Substitutions in a minibinder against acyl carrier protein

The target is acyl carrier protein: MERIAAWLHEKNPGLDGPIDVDEDLIEARLIDSMDFLEFIDLLEEISGDSIDLQDVTIDDFRTLGRVERRFLTAPGTAAAPAAAG

The starting minibinder is: SYILSRVEKFKFLYPLYLEHPDELSGEGMYIAAMRTLKILKKDKLVGKIAKELADFLEKVKKENPDDGKDKIFKKNIDLIKKTFDKMEKILENN

The predicted pose of the binder on its target:
Amino acid sequence: MERIAAWLHEKNPGLDGPIDVDEDLIEARLIDSMDFLEFIDLLEEISGDSIDLQDVTIDDFRTLGRVERRFLTAPGTAAAPAAAG
Amino acid sequence: SYILSRVEKFKFLYPLYLEHPDELSGEGMYIAAMRTLKILKKDKLVGKIAKELADFLEKVKKENPDDGKDKIFKKNIDLIKKTFDKMEKILENN
């Protein structure tokens, strides 16, 4: 998460202080169309895996909390099937 | 491949922009397209196609100096989409 906040500060030099986990990044104009490609690349670097964009919508990017839950929570690495338990 | 992933990521932006044009700018879409084309034009399979589209968009911008990037993108959105679709198909077949 810290790397995403650093990237948002880099893109927005006038941005002061920590970014609220529930702040709408798109409505606040902290990210725009051209930023999404870099953002996806950053998320892939953080997660260490490619991101499947098939069912992704704009709402998945609106807040840091949503981004973390959609792209950075690793259910596959923590998804011990009930049968494996 | 890396080049295919660049095409797919740009194409991912189209439905987001079309559904949210008040929140995502056509200027940003133009910039994203040109940045993607800059990468793609180095590729042996699609580089010529990517260069031709980039050169066309630069020619349109030069010939229409009062048009902003937003207007250029919107006027050429179908051509841009069709060209990226073509490049994706070429890359998927190789």
């Amino acid at each position: 998460m810290e790397r995403i906040a650093a990237w948002l500060h880099e893109k927005n030099p006038g941005l002061d202080g920590p970014i609220d986990v529930d702040e709408d990044l798109i409505e606040a104009r902290l990210i725009d169309s051209m930023d999404f490609l870099e953002f996806i690349d950053l998320l892939e670097e953080i997660s260490g895996d490619s991101i499947d964009l098939q069912d992704v919508t704009i709402d998945d990017f609106r807040t840091l909390g949503r981004v973390e839950r959609r792209f950075l929570t690793a259910p596959g690495t923590a998804a011990a099937p009930a049968a494996a338990g | 491949s890396y080049i295919l992933s660049r095409v797919e990521k740009f194409k991912f932006l189209y439905p987001l922009y079309l559904e949210h044009p008040d929140e995502l700018s056509g200027e940003g879409m133009y910039i994203a397209a040109m940045r993607t084309l800059k990468i793609l034009k180095k590729d042996k399979l699609v580089g010529k196609i990517a260069k031709e589209l980039a050169d066309f968009l630069e020619k349109v911008k030069k010939e229409n100096p009062d048009d902003g990037k937003d207007k250029i993108f919107k006027k050429n959105i179908d051509l841009i989409k069709k060209t990226f679709d073509k490049m994706e198909k070429i890359l998927e077949n190789n």

All structures here are computed, and every change in binding is a prediction rather than a measurement.

The first candidate makes three substitutions in the binder: Leu13→Met, Glu23→Asn and Leu24→Lys. Leu13, on helix 1, rests against target Phe36 and Leu37. In the following loop, Glu23 forms a salt bridge with target Arg62, and Leu24 lies against target Phe36 and Ile58. The candidate is inferior to the starting design by the score. Met13 keeps the old contacts and adds target Ser33, but Asn23 has no steady partner, and Lys24 turns to target Asp32 and Met34 as the pose shifts. Losing both a charge pair and a hydrophobic anchor in the loop is a likely cause.

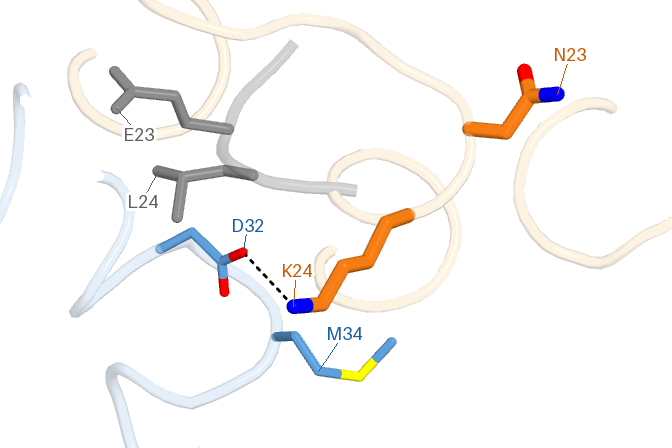
Leu24→Lys and Glu23→Asn near target Asp32 and Met34, with the old binder laid onto the new pose, old side chains in gray, new ones in orange and target residues in blue. These views use one predicted model apiece and draw its polar contacts as dashes; the text goes by what most predictions agree on, which may be fewer bonds.

The next candidate carries Arg6→Met alone, at a helix 1 position that pairs with target Asp41. By the score it is inferior to the start. Methionine makes no lasting target contact, and the missing salt bridge probably accounts for the drop.

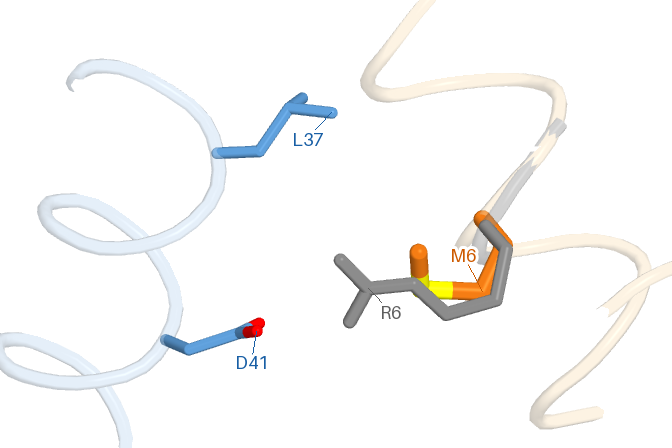
Arg6→Met beside target Leu37 and Asp41.

Arg6→His puts a different side chain in place of the same partner of target Asp41. This too scores as inferior. Histidine finds no steady contact, presumably because it is shorter than arginine and mostly uncharged, so polarity alone seems insufficient here.

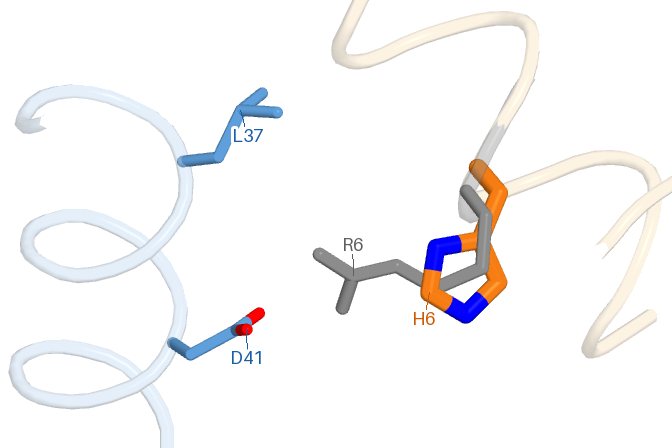
Arg6→His beside target Leu37 and Asp41.

Tyr14→Leu in helix 1 and Asp22→Glu in the loop change two binder residues that have no regular contact with the target. The pair is superior by the score and becomes the best design so far. Neither new residue engages the target, so the contacts do not explain the gain or say which substitution matters.

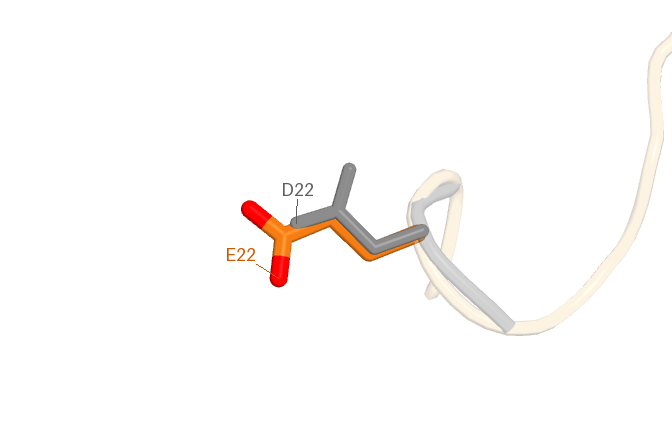
Asp22→Glu, with no target residue near enough to draw.

On that background comes Ser25→His. This loop serine hydrogen-bonds to target Asp32 and also makes backbone hydrogen bonds with target Asp32 and Ser33. The result is inferior to the best design so far. Histidine leans on target Arg29 and keeps the backbone bond to Ser33, but both bonds to Asp32 go, as does binder Leu24's contact with that aspartate. A small hydroxyl probably fits against the carboxylate in a way the ring cannot.

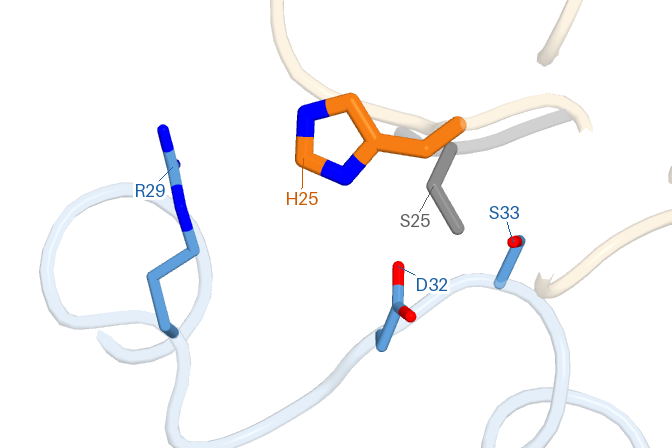
Ser25→His with target Arg29, Asp32 and Ser33.

Pro15→Lys replaces a proline within helix 1 that has no steady target contact. The score rates this candidate superior, and the substitution is carried forward. The lysine only grazes target Val56, while binder Leu13 gains a contact with target Ser33 and binder Leu16 with target Thr57. Proline lacks the amide hydrogen a regular helix needs, so its removal may let the neighbors settle more closely onto the target.

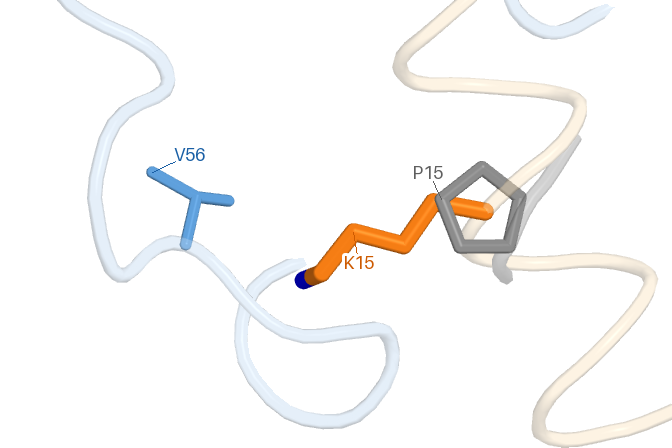
Pro15→Lys near target Val56.

The next candidate combines Arg6→Phe, Glu23→Asp and Gly28→Asp. Arg6 and Glu23 pair with target Asp41 and Arg62 respectively, and Gly28, on helix 2, lightly brushes target Asp32, Ser33 and Met34. It is far inferior by the score. The binder cannot be placed on the target with confidence, so there are no new contacts to interpret. Plausibly, removing one charge partner, shortening another and putting a carboxylate near target Asp32 is too much together.

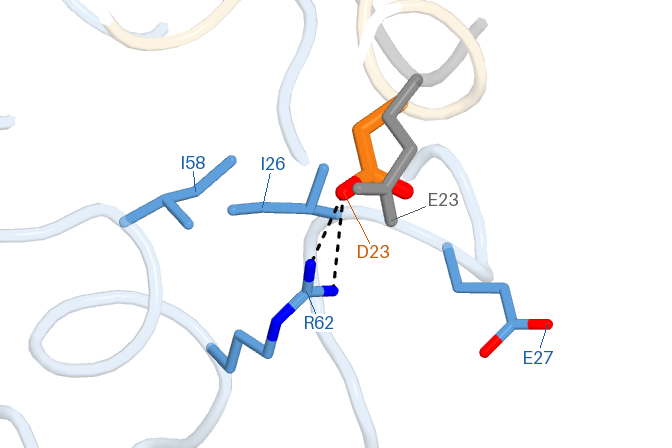
Glu23→Asp with target Ile26, Glu27, Ile58 and Arg62.

Phe12→Val, Leu13→Ile and Ser25→Leu come together. Phe12, on helix 1, sits among target Ile40, Leu53, Val56 and Phe61; Leu13 touches target Ser33, Phe36 and Leu37; and Ser25 bonds to target Asp32 and Ser33. This combination proves inferior to the best design so far. Val12 scarcely reaches target Leu53 and Val56, Ile13 loses target Ser33, and Leu25 keeps the backbone bonds but has no hydroxyl to offer target Asp32. An underfilled hydrophobic pocket is a likely contributor, apparently not offset by new contacts from binder Lys15 and Leu16.

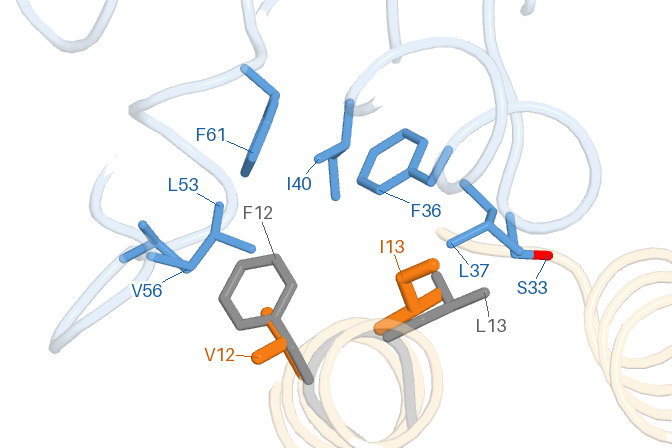
Leu13→Ile and Phe12→Val among target Phe36, Leu37, Ile40, Leu53, Val56 and Phe61.

Arg6→Lys, Lys9→Met and Arg35→Leu change three basic residues. Arg6 pairs with target Asp41, while Lys9, a turn along helix 1, lies on target Ile40 and bridges to Asp41 and Glu44. Arg35, on helix 2, hydrogen-bonds to the backbone of target Met34. By the score, the candidate is far inferior. Lys6 preserves its salt bridge, but Met9 offers only nonpolar contact with target Leu37 and Ile40, and Leu35 has no steady partner. The lost polar interactions at 9 and 35 are the likelier cause, though none of the three is tested alone.

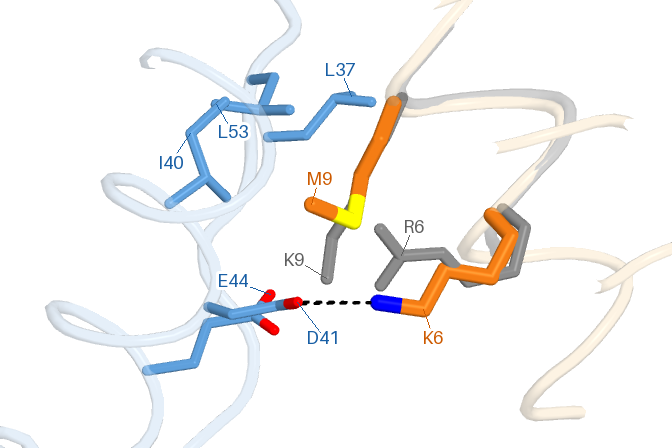
Lys9→Met and Arg6→Lys with target Leu37, Ile40, Asp41, Glu44 and Leu53.

Ala54→Ser in helix 3 and Glu92→Lys in helix 4 alter binder positions that do not engage the target. The score is essentially unchanged, and neither is kept. The new residues also stay clear of the target, which fits the neutral result.

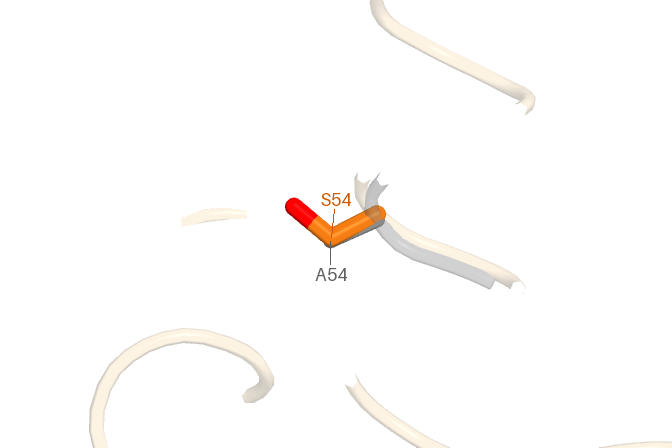
Ala54→Ser, with no target residue in range.

Next are Arg6→Asn, Leu16→Trp and Leu24→Glu. Arg6 is a partner of target Asp41, and the two leucines share target Phe36 and Ile58, with Leu16 also on target Thr57 and Leu24 on target Asp32 and Ser33. The candidate comes out far inferior to the best design so far. Asn6 loses the salt bridge, and Glu24 leaves the hydrophobic patch to hydrogen-bond with target Ser33. Trp16 stays on the patch and reaches target Ile26, but binder Phe12 loses target Ile40 and binder His20 loses target Ile58. Added bulk and a charge beside this nonpolar surface may both disturb the fit.

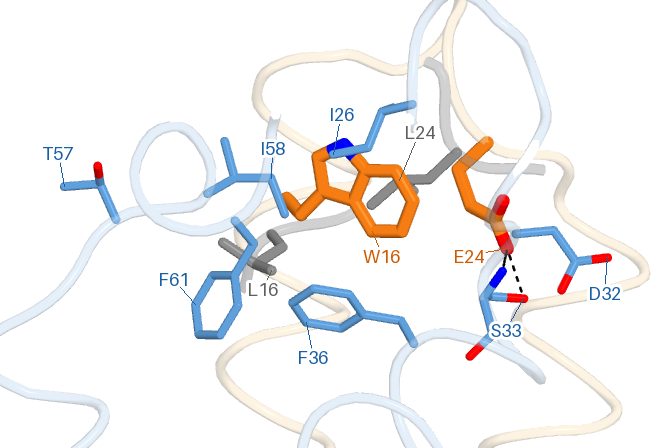
Leu16→Trp and Leu24→Glu with target Ile26, Ser33, Phe36, Thr57 and Ile58.

Leu13→His and Gly28→Asn replace the leucine lying on target Ser33, Phe36 and Leu37 and the glycine that skims target Asp32 through Met34. The score puts this pair far inferior. His13 retains only target Phe36. Asn28 bonds to the backbone of target Asp32, but binder Ser25 loses two hydrogen bonds and binder Met29 no longer rests on target Ser33. Histidine probably covers the nonpolar surface poorly, and a side chain at 28 may crowd the loop's bonds.

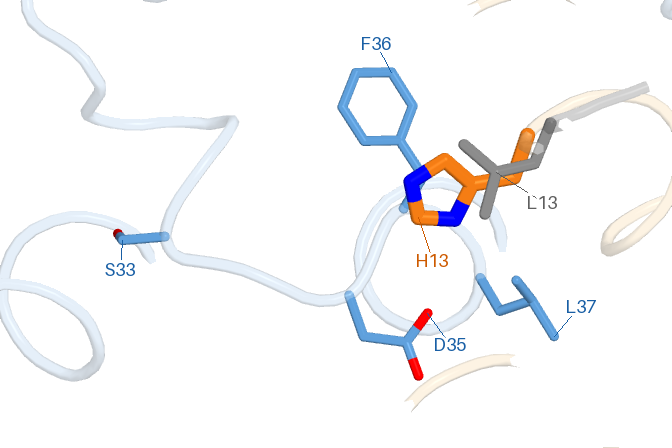
Leu13→His with target Ser33, Asp35, Phe36 and Leu37.

Lys38→Glu in helix 2 and Lys89→Glu in helix 4 reverse two binder charges that have no steady target partner. The candidate scores about level with the best design so far and is set aside. Neither glutamate picks up a contact.

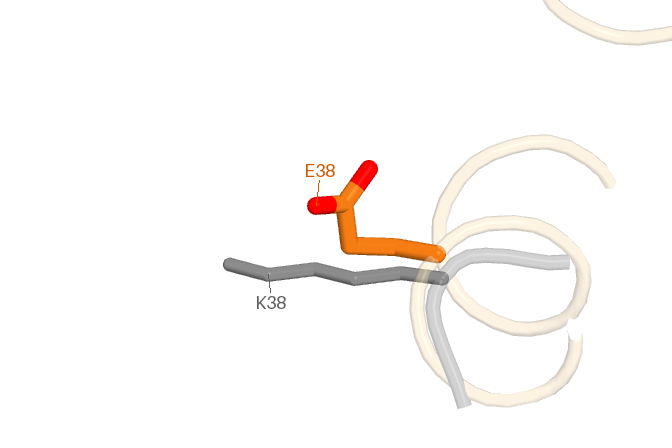
Lys38→Glu in the double substitution, with no target residue near enough to draw.

Lys38→Glu is then tried alone, again replacing a lysine that makes no regular contact. The score hardly moves, and the substitution is not retained. Glu38 stays off the target, so this reversal seems neutral by itself.

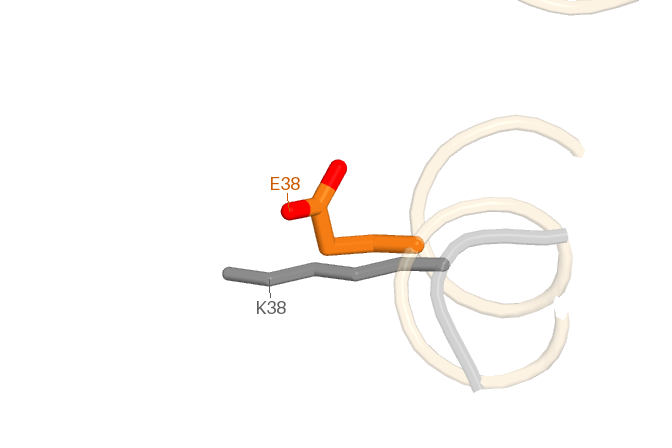
Lys38→Glu alone, with no target residue in range.

Gly26→Ala and Lys38→Glu in helix 2 now join Lys74→Glu in helix 4, all at positions without steady target contact. This candidate is superior by the score, and all three are carried forward. The new residues do not engage the target themselves, but binder Glu22 gains a backbone hydrogen bond with target Arg29, and binder Arg35 a salt bridge with target Asp35. Since Lys38→Glu is neutral alone, the gain probably involves the other two or the combination. Alanine favors a helix more than glycine does and might steady the start of helix 2.

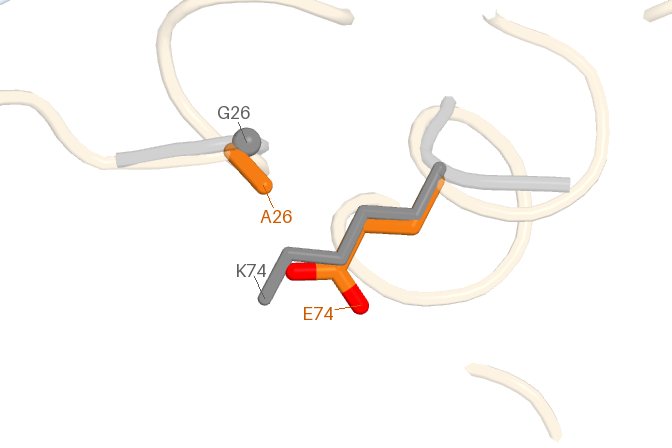
Gly26→Ala and Lys74→Glu, with no target residue close enough to show.

Ile31→Lys and Arg35→Pro both fall on helix 2. Ile31 lies against target Met34, while Arg35 bonds to that residue's backbone and pairs with target Asp35. Against the best design so far, the result is inferior. Lys31 still touches Met34, but Pro35 makes neither of the arginine's interactions, and binder Phe10 and Glu22 lose target Leu37 and Arg29 respectively. The missing arginine is a plausible cause, and proline may also distort the helix.

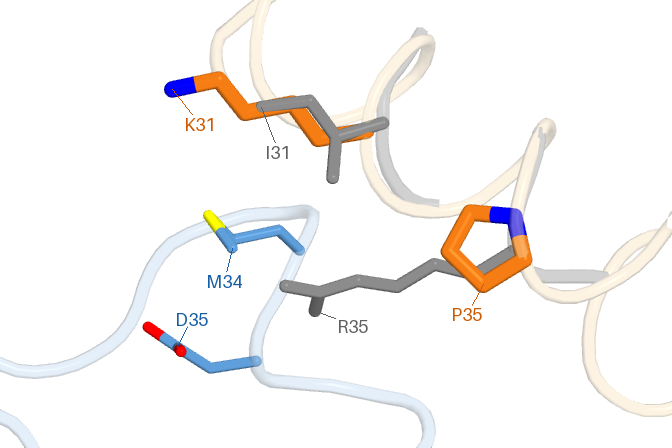
Ile31→Lys and Arg35→Pro beside target Met34 and Asp35.

Phe12→His and Glu23→Ile change the ring seated among target Ile40, Leu53, Val56 and Phe61, and the glutamate that pairs with target Arg62 and makes a backbone bond with target Arg29. The candidate is far inferior by the score. His12 hydrogen-bonds to the backbone of target Leu53 and still touches Val56, but gives up Ile40 and Phe61. Ile23 touches only target Ile26. One new hydrogen bond is probably poor compensation for lost hydrophobic burial and a broken salt bridge.

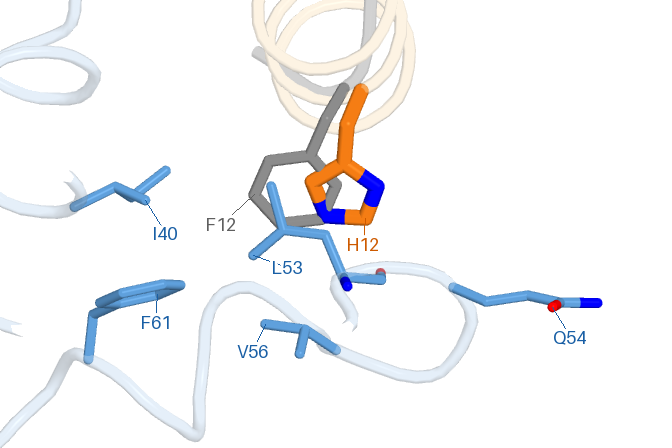
Phe12→His with target Ile40, Leu53, Gln54, Val56 and Phe61.

Met29→Asn replaces a helix 2 residue that rests on target Ser33 and makes a backbone hydrogen bond with it. The score ranks it inferior. Asn29 hydrogen-bonds to Ser33, but binder Leu24 and Ser25 each lose an interaction with target Asp32, and binder Phe10 loses target Leu37. Methionine's longer, nonpolar side chain may help hold the neighboring loop in position.

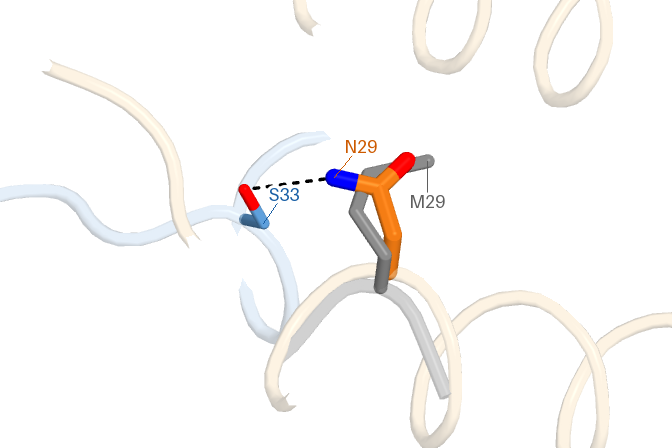
Met29→Asn beside target Ser33.

The best design overall carries Tyr14→Leu, Pro15→Lys, Asp22→Glu, Gly26→Ala, Lys38→Glu and Lys74→Glu. It is far superior to the start by the score, and its interface is predicted with confidence. Its sequence is: SYILSRVEKFKFLLKLYLEHPEELSAEGMYIAAMRTLEILKKDKLVGKIAKELADFLEKVKKENPDDGKDKIFEKNIDLIKKTFDKMEKILENN

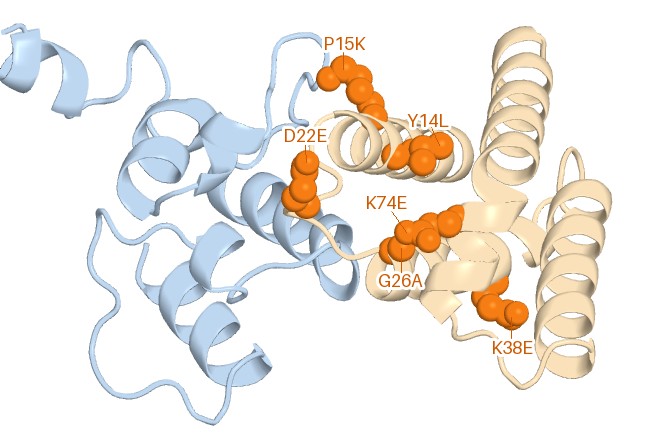
The final complex, with the target in pale blue, the binder in pale orange and the side chains that differ from the start as orange spheres.

The predictions favor a binder with a hydrophobic center and matched charges around it. Binder Phe12 supplies a large nonpolar ring for target Ile40, Leu53, Val56 and Phe61, and leucines at 13, 16 and 24 cover target Phe36, Leu37 and Ile58. Long basic side chains at 6 and 9 meet target Asp41, with Lys9 also reaching Glu44, while binder Glu23 meets target Arg62 and binder Arg35 meets target Asp35. Along target Asp32, Ser33 and Met34, the preferred arrangement is a small hydrogen-bonding serine at 25, methionine at 29 and probably glycine at 28.

The evidence is most direct for binder Arg6, Ser25 and Met29, each changed alone; the other contact preferences are inferred from combinations. The predictions disfavor breaking the salt bridges, putting smaller or polar residues in the hydrophobic center, and adding bulk near target Asp32. Every predicted gain comes from positions that had no steady target contact, including the proline in helix 1, so the favored course is to keep the contact residues and refine the scaffold around them.